# Grease, Strand Edges and Charge: A Nanobody on a ParB/Sulfiredoxin Domain

## A mixed surface

The target is a ParB/Sulfiredoxin domain-containing protein, and the site studied here poses a mixed chemical problem. Oily side chains lie beside exposed backbone that can hydrogen-bond, and acidic residues sit close to a lone arginine. A binder has to fill the oily part, pair with the backbone and place its charges sensibly, all at once. The binder is a nanobody, a single antibody domain that makes contact mostly through three loops, CDR1 to CDR3.

Every structure and every binding outcome below is computed from modelled complexes of the two proteins; none is measured.

Target sequence: MGKTYSVDALLDLTRNTPVVDFDLKRVTWMIDDDYDVKRMRAADISVPIIVTQLPTGEWVTLDGYHRVIKAAWQEKRKTIPAKIVTPQMLKTL

Starting binder sequence: QVQLVESGGGSVQAGGSLRLSCVASGDIRRFWAVGWFRQAPGKEREGVAALLVEFGLTYYADSVKGRFTVSLDNAKNTVYLQMNSLKPEDTALYYCAADRRPIDGTLYESDYRYWGQGTQVTVSA

The two are predicted to dock like this:
Amino acid sequence: MGKTYSVDALLDLTRNTPVVDFDLKRVTWMIDDDYDVKRMRAADISVPIIVTQLPTGEWVTLDGYHRVIKAAWQEKRKTIPAKIVTPQMLKTL
Amino acid sequence: QVQLVESGGGSVQAGGSLRLSCVASGDIRRFWAVGWFRQAPGKEREGVAALLVEFGLTYYADSVKGRFTVSLDNAKNTVYLQMNSLKPEDTALYYCAADRRPIDGTLYESDYRYWGQGTQVTVSA
Repeated sequence: MGKTYSVDALLDLTRNTPVVDFDLKRVTWMIDDDYDVKRMRAADISVPIIVTQLPTGEWVTLDGYHRVIKAAWQEKRKTIPAKIVTPQMLKTL
Repeated sequence: QVQLVESGGGSVQAGGSLRLSCVASGDIRRFWAVGWFRQAPGKEREGVAALLVEFGLTYYADSVKGRFTVSLDNAKNTVYLQMNSLKPEDTALYYCAADRRPIDGTLYESDYRYWGQGTQVTVSA
């Protein structure tokens, strides 16, 4: 069986992770136009997203999918505050 | 066509345990997220637990944290929900759900495209 992690543990793990300005183009490839509009409109884009990079090089959100949609499509921003998590950090959970 | 089939429901007294199973048609590794939802009589369906398959990252509703555990058996193409310390409030029809999109697997049912038919869990006082 694979190892599982709590999202609360992810948030605790990243509590002191530096916040960076993250290029939204790196994660907009993930957006499906069939998204929950209410969640997008309620999203607070000042709250840093949490992202990681797949072994193939693509970036994905671990937290903040709707913040990405709001920032990119509604607010037309080029960047969003983000915390970057590596596979090594995920292994410490 | 994706098919999810739940099993393992039943009746149990408060304090007891049950393990639900969700068998997927096709390779479960092709899903990005799998999750469990429940609907009690007269209530809206709510998220219970979810797993991001690639990372093994789990999400739990506050009401079940510490009591329920979601897990995956790739060899059997099966997602499990281990439910311990069951309460009458846990009585509900439990659904397995899955999605292939690379989204942060949340406890919102709108994030999931594929659904099972449900398995009943009844917890008596």

Residues are numbered sequentially along each chain. In the starting model, the binder's CDR2 lies along target residues T4 to V7 and reaches L54, V60, L62 and L90. Its CDR3 spans M30, the L62 to Y65 stretch and R39. Each variant below changes the template, meaning the best design so far, and replaces it only if binding is predicted to improve.

## CDR2 and CDR3 around L62

What happens when two CDR3 residues become large aromatics, through the substitutions P102F and D104W? In the template, P102 packs against target M30. D104 lies against L62, D63 and Y65, and its side chain hydrogen-bonds to the backbone of G64 and Y65, despite the like charge of D63 nearby.

Prediction: the variant is expected to bind worse, so the template stays. Neither new side chain can be placed reliably in the model. Tryptophan lacks the carboxylate that D104 offers the strand, a plausible cause, though the pair was tested only together.

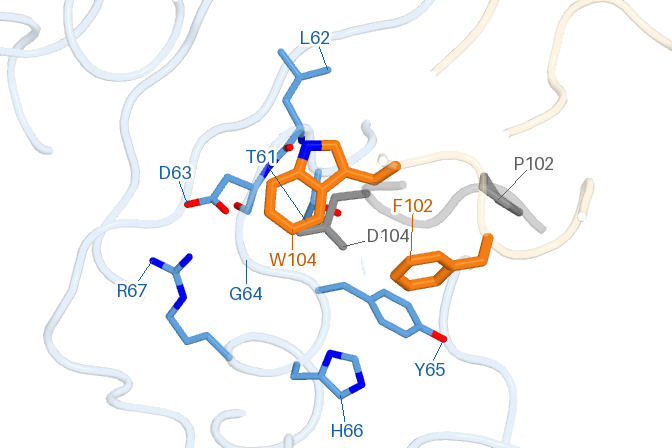
P102F and D104W laid onto the earlier design's pose, with the old side chains gray, the new ones orange and target residues including L62, D63, G64 and Y65 blue. Here and below, any dashes link polar atoms that lie close in one sampled model; the text counts only contacts that most of the models share.

How does CDR2 respond to L52Y with T58V? L52 has no steady contact with the target. T58 packs on T4 and Y5, pairs backbone to backbone with Y5 and V7, and adds side-chain hydrogen bonds to the backbone of Y5 and S6.

Prediction: binding is stronger in silico, and both substitutions enter the template. Y52 now packs on L62 and its side chain hydrogen-bonds to the backbone of T61. V58 keeps the backbone pairing and the T4 contact but gives up the side-chain hydrogen bonds. Valine suits a strand-like pairing, which may help, but the two effects cannot be separated here.

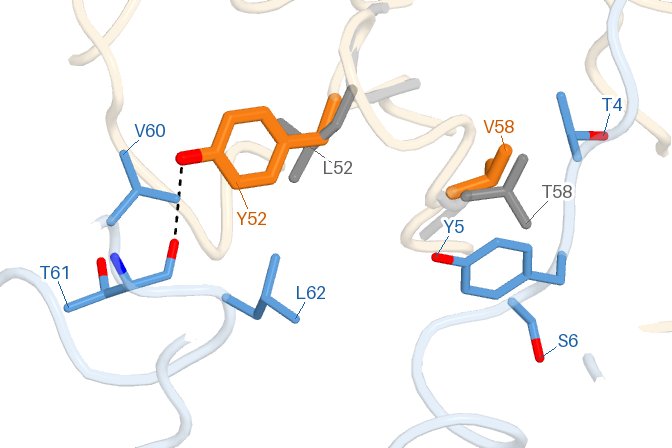
L52Y and T58V, shown with target residues T4, Y5, S6, V60, T61 and L62.

Next come R30S in CDR1 and P102Y in CDR3. R30 touches nothing steadily, while P102 packs on target W29 and M30. Does a serine matter at the first position, or a tyrosine at the second?

Prediction: this variant outperforms the template in silico, and S30 and Y102 are carried forward. S30 still has no steady contact, and Y102 meets the same two residues as the proline did. A few contacts elsewhere even disappear, so the contact list does not explain the gain. One inference is that an aromatic ring covers W29 and M30 more fully than proline.

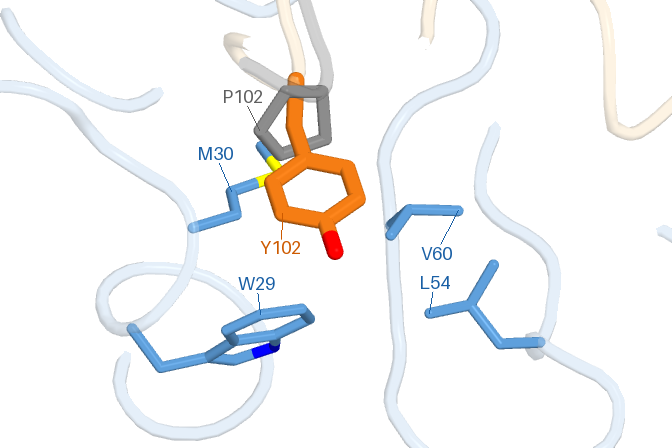
P102Y, shown with target residues W29, M30, L54 and V60.

Can two conservative-looking swaps, L57M in CDR2 and D104N in CDR3, be tolerated? L57 packs on Y5, L10 and L62. D104 now also hydrogen-bonds to T61, alongside its contacts with L62, D63, G64 and Y65.

Prediction: binding is much weaker, and the template is unchanged. The model places neither M57 nor N104 with any certainty. Asparagine is close to aspartate in size but carries no charge, so the lost carboxylate may matter even with D63 nearby. The methionine could share the blame.

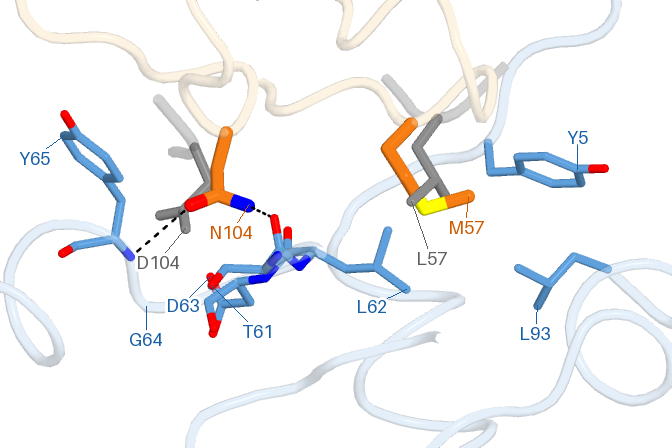
L57M and D104N, shown with target residues including Y5, L62, D63, G64 and Y65.

## The oily core beneath CDR2

F55 reaches into the oily part of the site, packing on T52, V60, L62 and L90, while its backbone hydrogen-bonds to Y5. Would a branched aliphatic side chain, F55I, serve as well?

Prediction: the substitution is expected to hurt, and F55 stays. I55 keeps only its contact with L62. Isoleucine is smaller than phenylalanine and has no ring, so it probably fills less of the space between these residues. Since this is a single change, the predicted loss belongs to position 55.

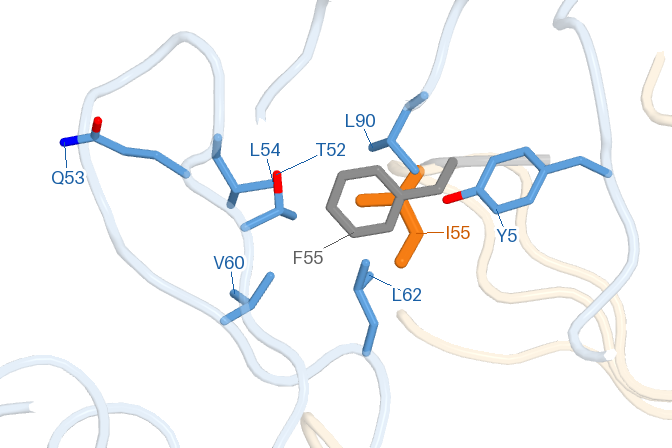
F55I, shown with target residues including T52, V60, L62 and L90.

What if a charge goes into the neighbouring position, through L57D? The leucine sits among Y5, L10 and L62.

Prediction: the variant underperforms the template by a wide margin in silico and is set aside. D57 has no dependable position in the model. The likely reason is simple: a carboxylate pays a high price to leave water for an oily setting, and nothing listed around L57 offers it a positive partner.

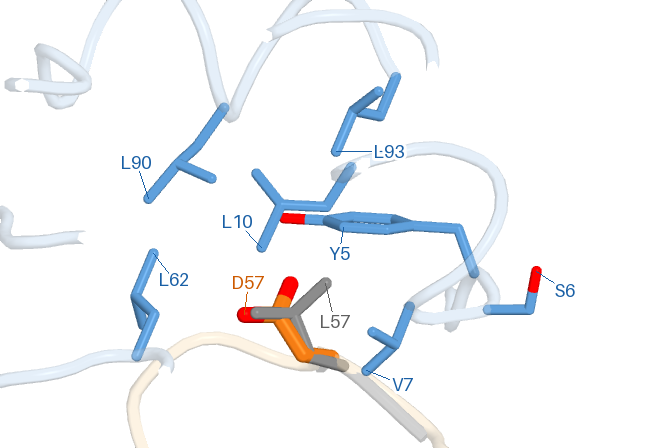
L57D laid onto the earlier design's pose, shown with target residues including Y5, V7, L10 and L62.

## The tip of CDR3

Now D104Q is joined by G105W. D104 keeps its network along T61 to Y65, and G105 only just comes near R39. Can a longer neutral amide and a big neighbouring ring do the same work?

Prediction: binding is far weaker, so neither is kept. Q104 retains much of the old network, including the hydrogen bond to T61, but loses its link to the backbone of G64. W105 packs on V7 and its side chain hydrogen-bonds to the backbone of L62, a partner that Y59 loses. New contacts thus come at the cost of old ones, and the bulky W105 may be displacing its neighbours, though Q104 could also contribute.

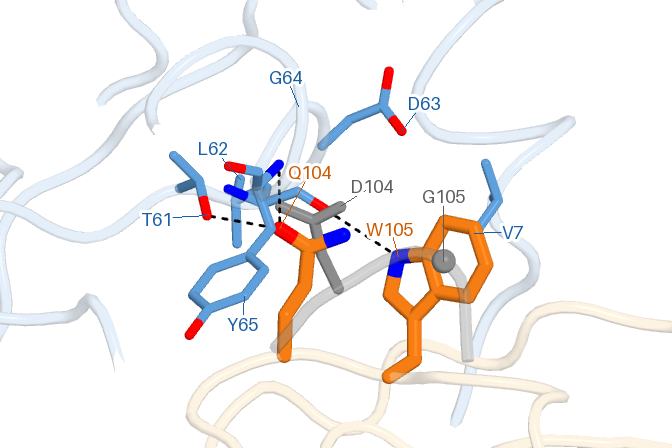
D104Q and G105W, shown with target residues V7, T61, L62, D63, G64 and Y65.

## CDR2 and the W29/M30 patch

Back at position 55, is leucine a better stand-in for the phenylalanine? F55L keeps an oily side chain but, like isoleucine, gives up the ring.

Prediction: F55L is predicted to weaken binding, and the template holds. L55 packs on T52 and L54 but no longer on V60, L62 or L90, and the backbone hydrogen bond to Y5 is gone. Nearby, Y59 also loses its hydrogen bond to the backbone of L62. As with F55I, the smaller side chain seems unable to span the whole patch.

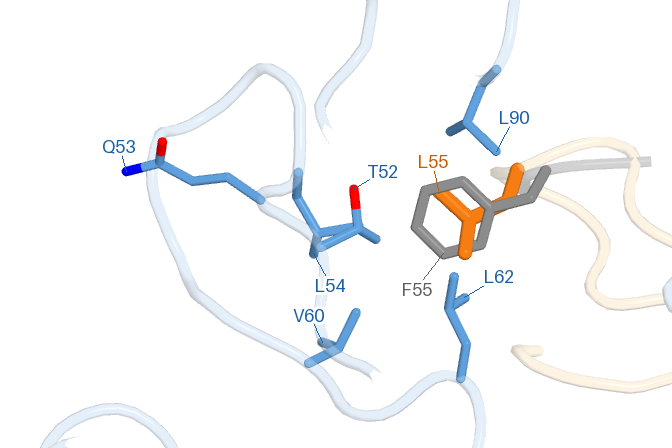
F55L, shown with target residues including T52, L54, V60, L62 and L90.

What does the site make of L57M combined with Y102D? The first changes the shape of an oily side chain among Y5, L10 and L62; the second puts a negative charge where Y102 packs on W29 and M30.

Prediction: binding is much worse, and both substitutions are dropped. Neither new residue settles into a trustworthy position. An acid is a poor match for the largely nonpolar W29 and M30, which may explain part of the loss, but M57 is present too.

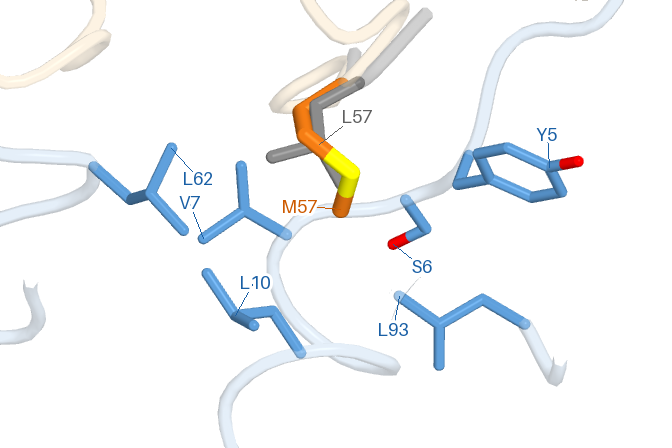
L57M, shown with target residues including Y5, V7, L10 and L62.

A gentler pair follows: L57V shortens the CDR2 side chain, and Y102F removes only a hydroxyl group. Is that gentle enough?

Prediction: no; the variant is expected to bind far worse, and the template remains. V57 makes only marginal contact with Y5, V7 and L10 and no longer reaches L62. F102 keeps W29 and M30 and adds L54 and V60. The shorter valine is therefore the likelier weak point, but that is an inference from contacts, not an isolated result.

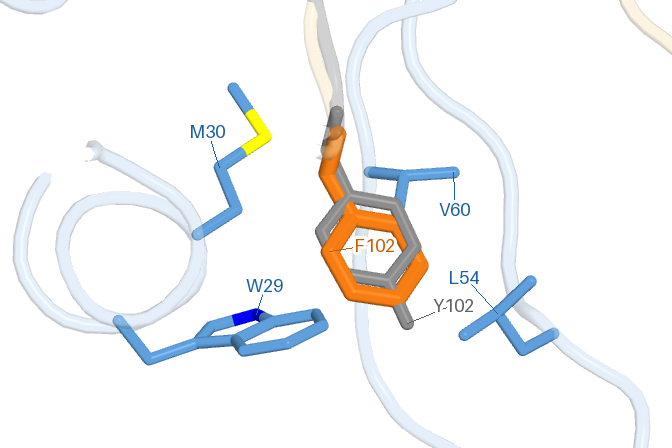
Y102F, shown with target residues W29, M30, L54 and V60.

G56 pairs backbone to backbone with Y5, and Y102 covers W29 and M30. What follows from G56I together with Y102W?

Prediction: binding is weaker, and the template keeps both original residues. I56 preserves the backbone pairing and packs on T4. W102, however, leaves W29 and M30, and its side chain hydrogen-bonds to the backbone of L62 instead, while Y59 loses its own bond there. The larger ring system may not fit where tyrosine does, though I56 may also play a part.

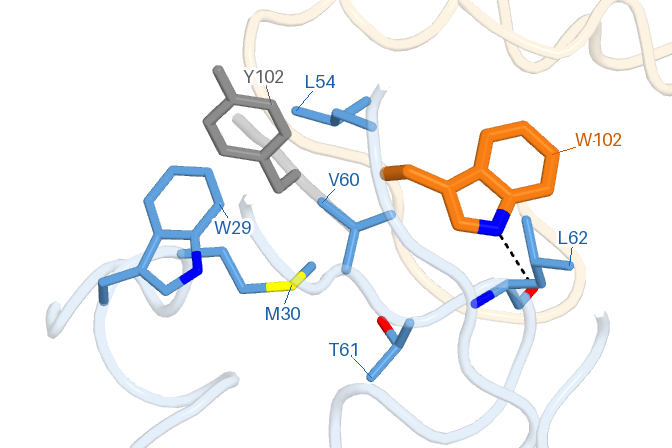
Y102W, shown with target residues including W29, M30, V60 and L62.

Suppose the aromatic moves along the loop: Y102L removes a ring and D104Y adds one. Does the exchange balance out?

Prediction: it does not; binding is far weaker in silico, and the template stands. The model fixes neither side chain with confidence. Tyrosine can hydrogen-bond but is neutral at the pH of most assays, so it cannot replace the charge of D104. The loss of the ring at 102 may add to the harm.

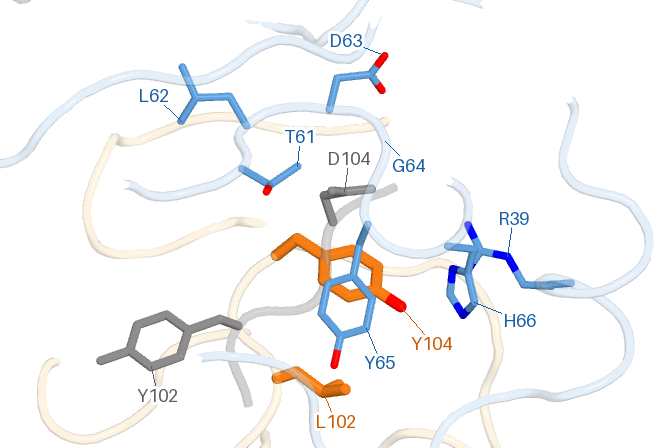
Y102L and D104Y, shown with target residues including R39, L62, D63, G64 and Y65.

## The T4 edge, L62 and R39

L51 makes only slight contact with T4, and G56 contributes its backbone pairing with Y5. How would L51Q and G56W fare together?

Prediction: the pair is predicted to weaken binding greatly and is not adopted. Both new residues are poorly defined in the model. Tryptophan is the largest side chain and glycine has none, so crowding at 56 is a reasonable suspicion, but L51Q was never tried apart from it.

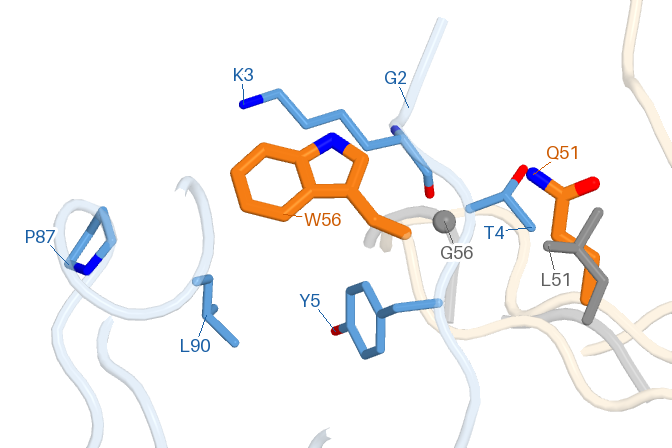
L51Q and G56W, shown with target residues including G2, K3, T4, Y5 and L90.

Would a ring at 57 and a positive charge at 104 do better? L57F enlarges the oily side chain, and D104K might look attractive beside the acidic D63.

Prediction: binding is much weaker, and neither is retained. Again the model finds no reliable place for either residue. Lysine reverses the charge that D104 brings to the strand, so the nearness of D63 does not appear to be enough compensation. F57 may be at fault as well.

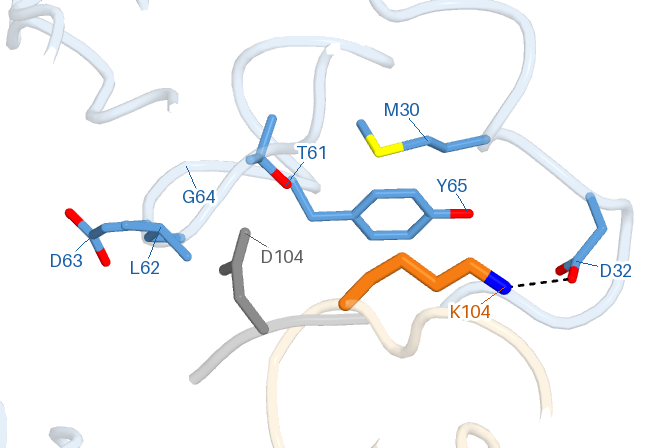
D104K, shown with target residues including D32, T61, L62, D63, G64 and Y65.

Y52 packs on L62, and its side chain hydrogen-bonds to that residue's backbone. Does Y52L, which restores the starting residue, give that away at a cost?

Prediction: quite the opposite; binding is stronger, and L52 joins the template. L52 hardly meets L62, yet F55 gains L54 and L72 pairs backbone to backbone with G2. The direct contacts at 52 do not explain the improvement. It does suggest that tyrosine was not the source of the earlier gain with T58V.

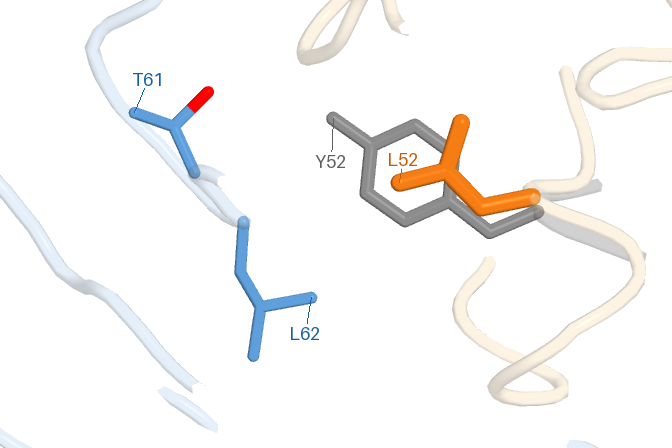
Y52L, shown with target residues T61 and L62.

Finally, Y108 in CDR3 packs on R39. Could a larger aromatic, Y108W, cover that arginine better?

Prediction: the substitution is expected to hurt, and Y108 remains. W108 packs on R39 just as the tyrosine does, so the contacts give no reason for the loss.

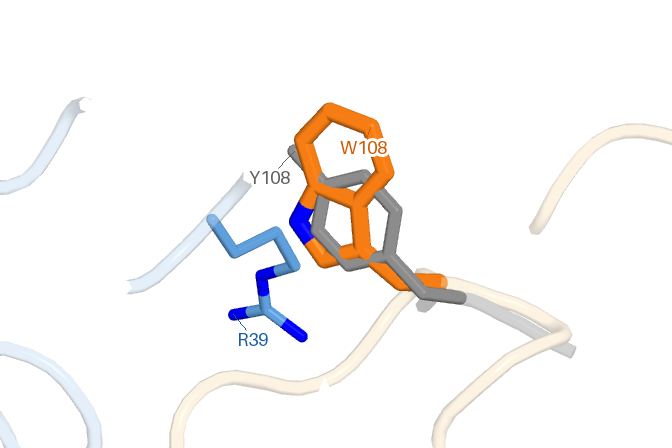
Y108W, shown with target residue R39.

## The whole interface

The best design overall is therefore the Y52L variant. It differs from the start by R30S, T58V and P102Y, and its binding is predicted to be far stronger.

Final binder sequence: QVQLVESGGGSVQAGGSLRLSCVASGDIRSFWAVGWFRQAPGKEREGVAALLVEFGLVYYADSVKGRFTVSLDNAKNTVYLQMNSLKPEDTALYYCAADRRYIDGTLYESDYRYWGQGTQVTVSA

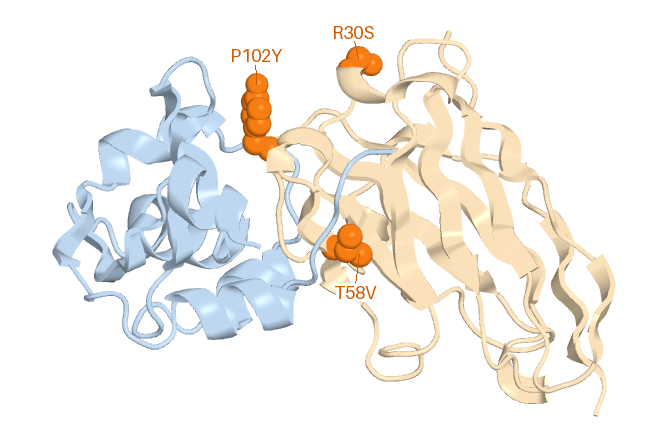
The whole final complex, with the target pale blue, the binder pale orange and the side chains that differ from the start as orange spheres.

## What this target wants from a binder

The predictions favor an oily CDR2 core. Position 55 needs phenylalanine, since isoleucine and leucine each lose when tested alone. Position 57 needs leucine: aspartate alone is strongly unfavorable, and methionine, valine and phenylalanine all fail in company with other changes. Position 58 favors valine beside the T4 to V7 backbone. G56 is best left small, although its larger replacements were never isolated.

In CDR3, tyrosine at 102 suits W29 and M30. Phenylalanine, tryptophan, leucine and aspartate there all belong to losing pairs. Aspartate at 104 looks important for the T61 to Y65 stretch, because neutral, aromatic and positive replacements all lose, though always alongside a second change. Tyrosine is preferred to tryptophan at 108.

At the rim, the modelled salt bridges of K65 with D8, R101 and R113 with D34, and D111 with R39 match charge to charge. No variant tests them, so keeping them is a sensible default rather than a lesson. What to avoid is clearer: charge in the oily core, trimmed side chains at 55, and the assumption that an added contact means stronger predicted binding.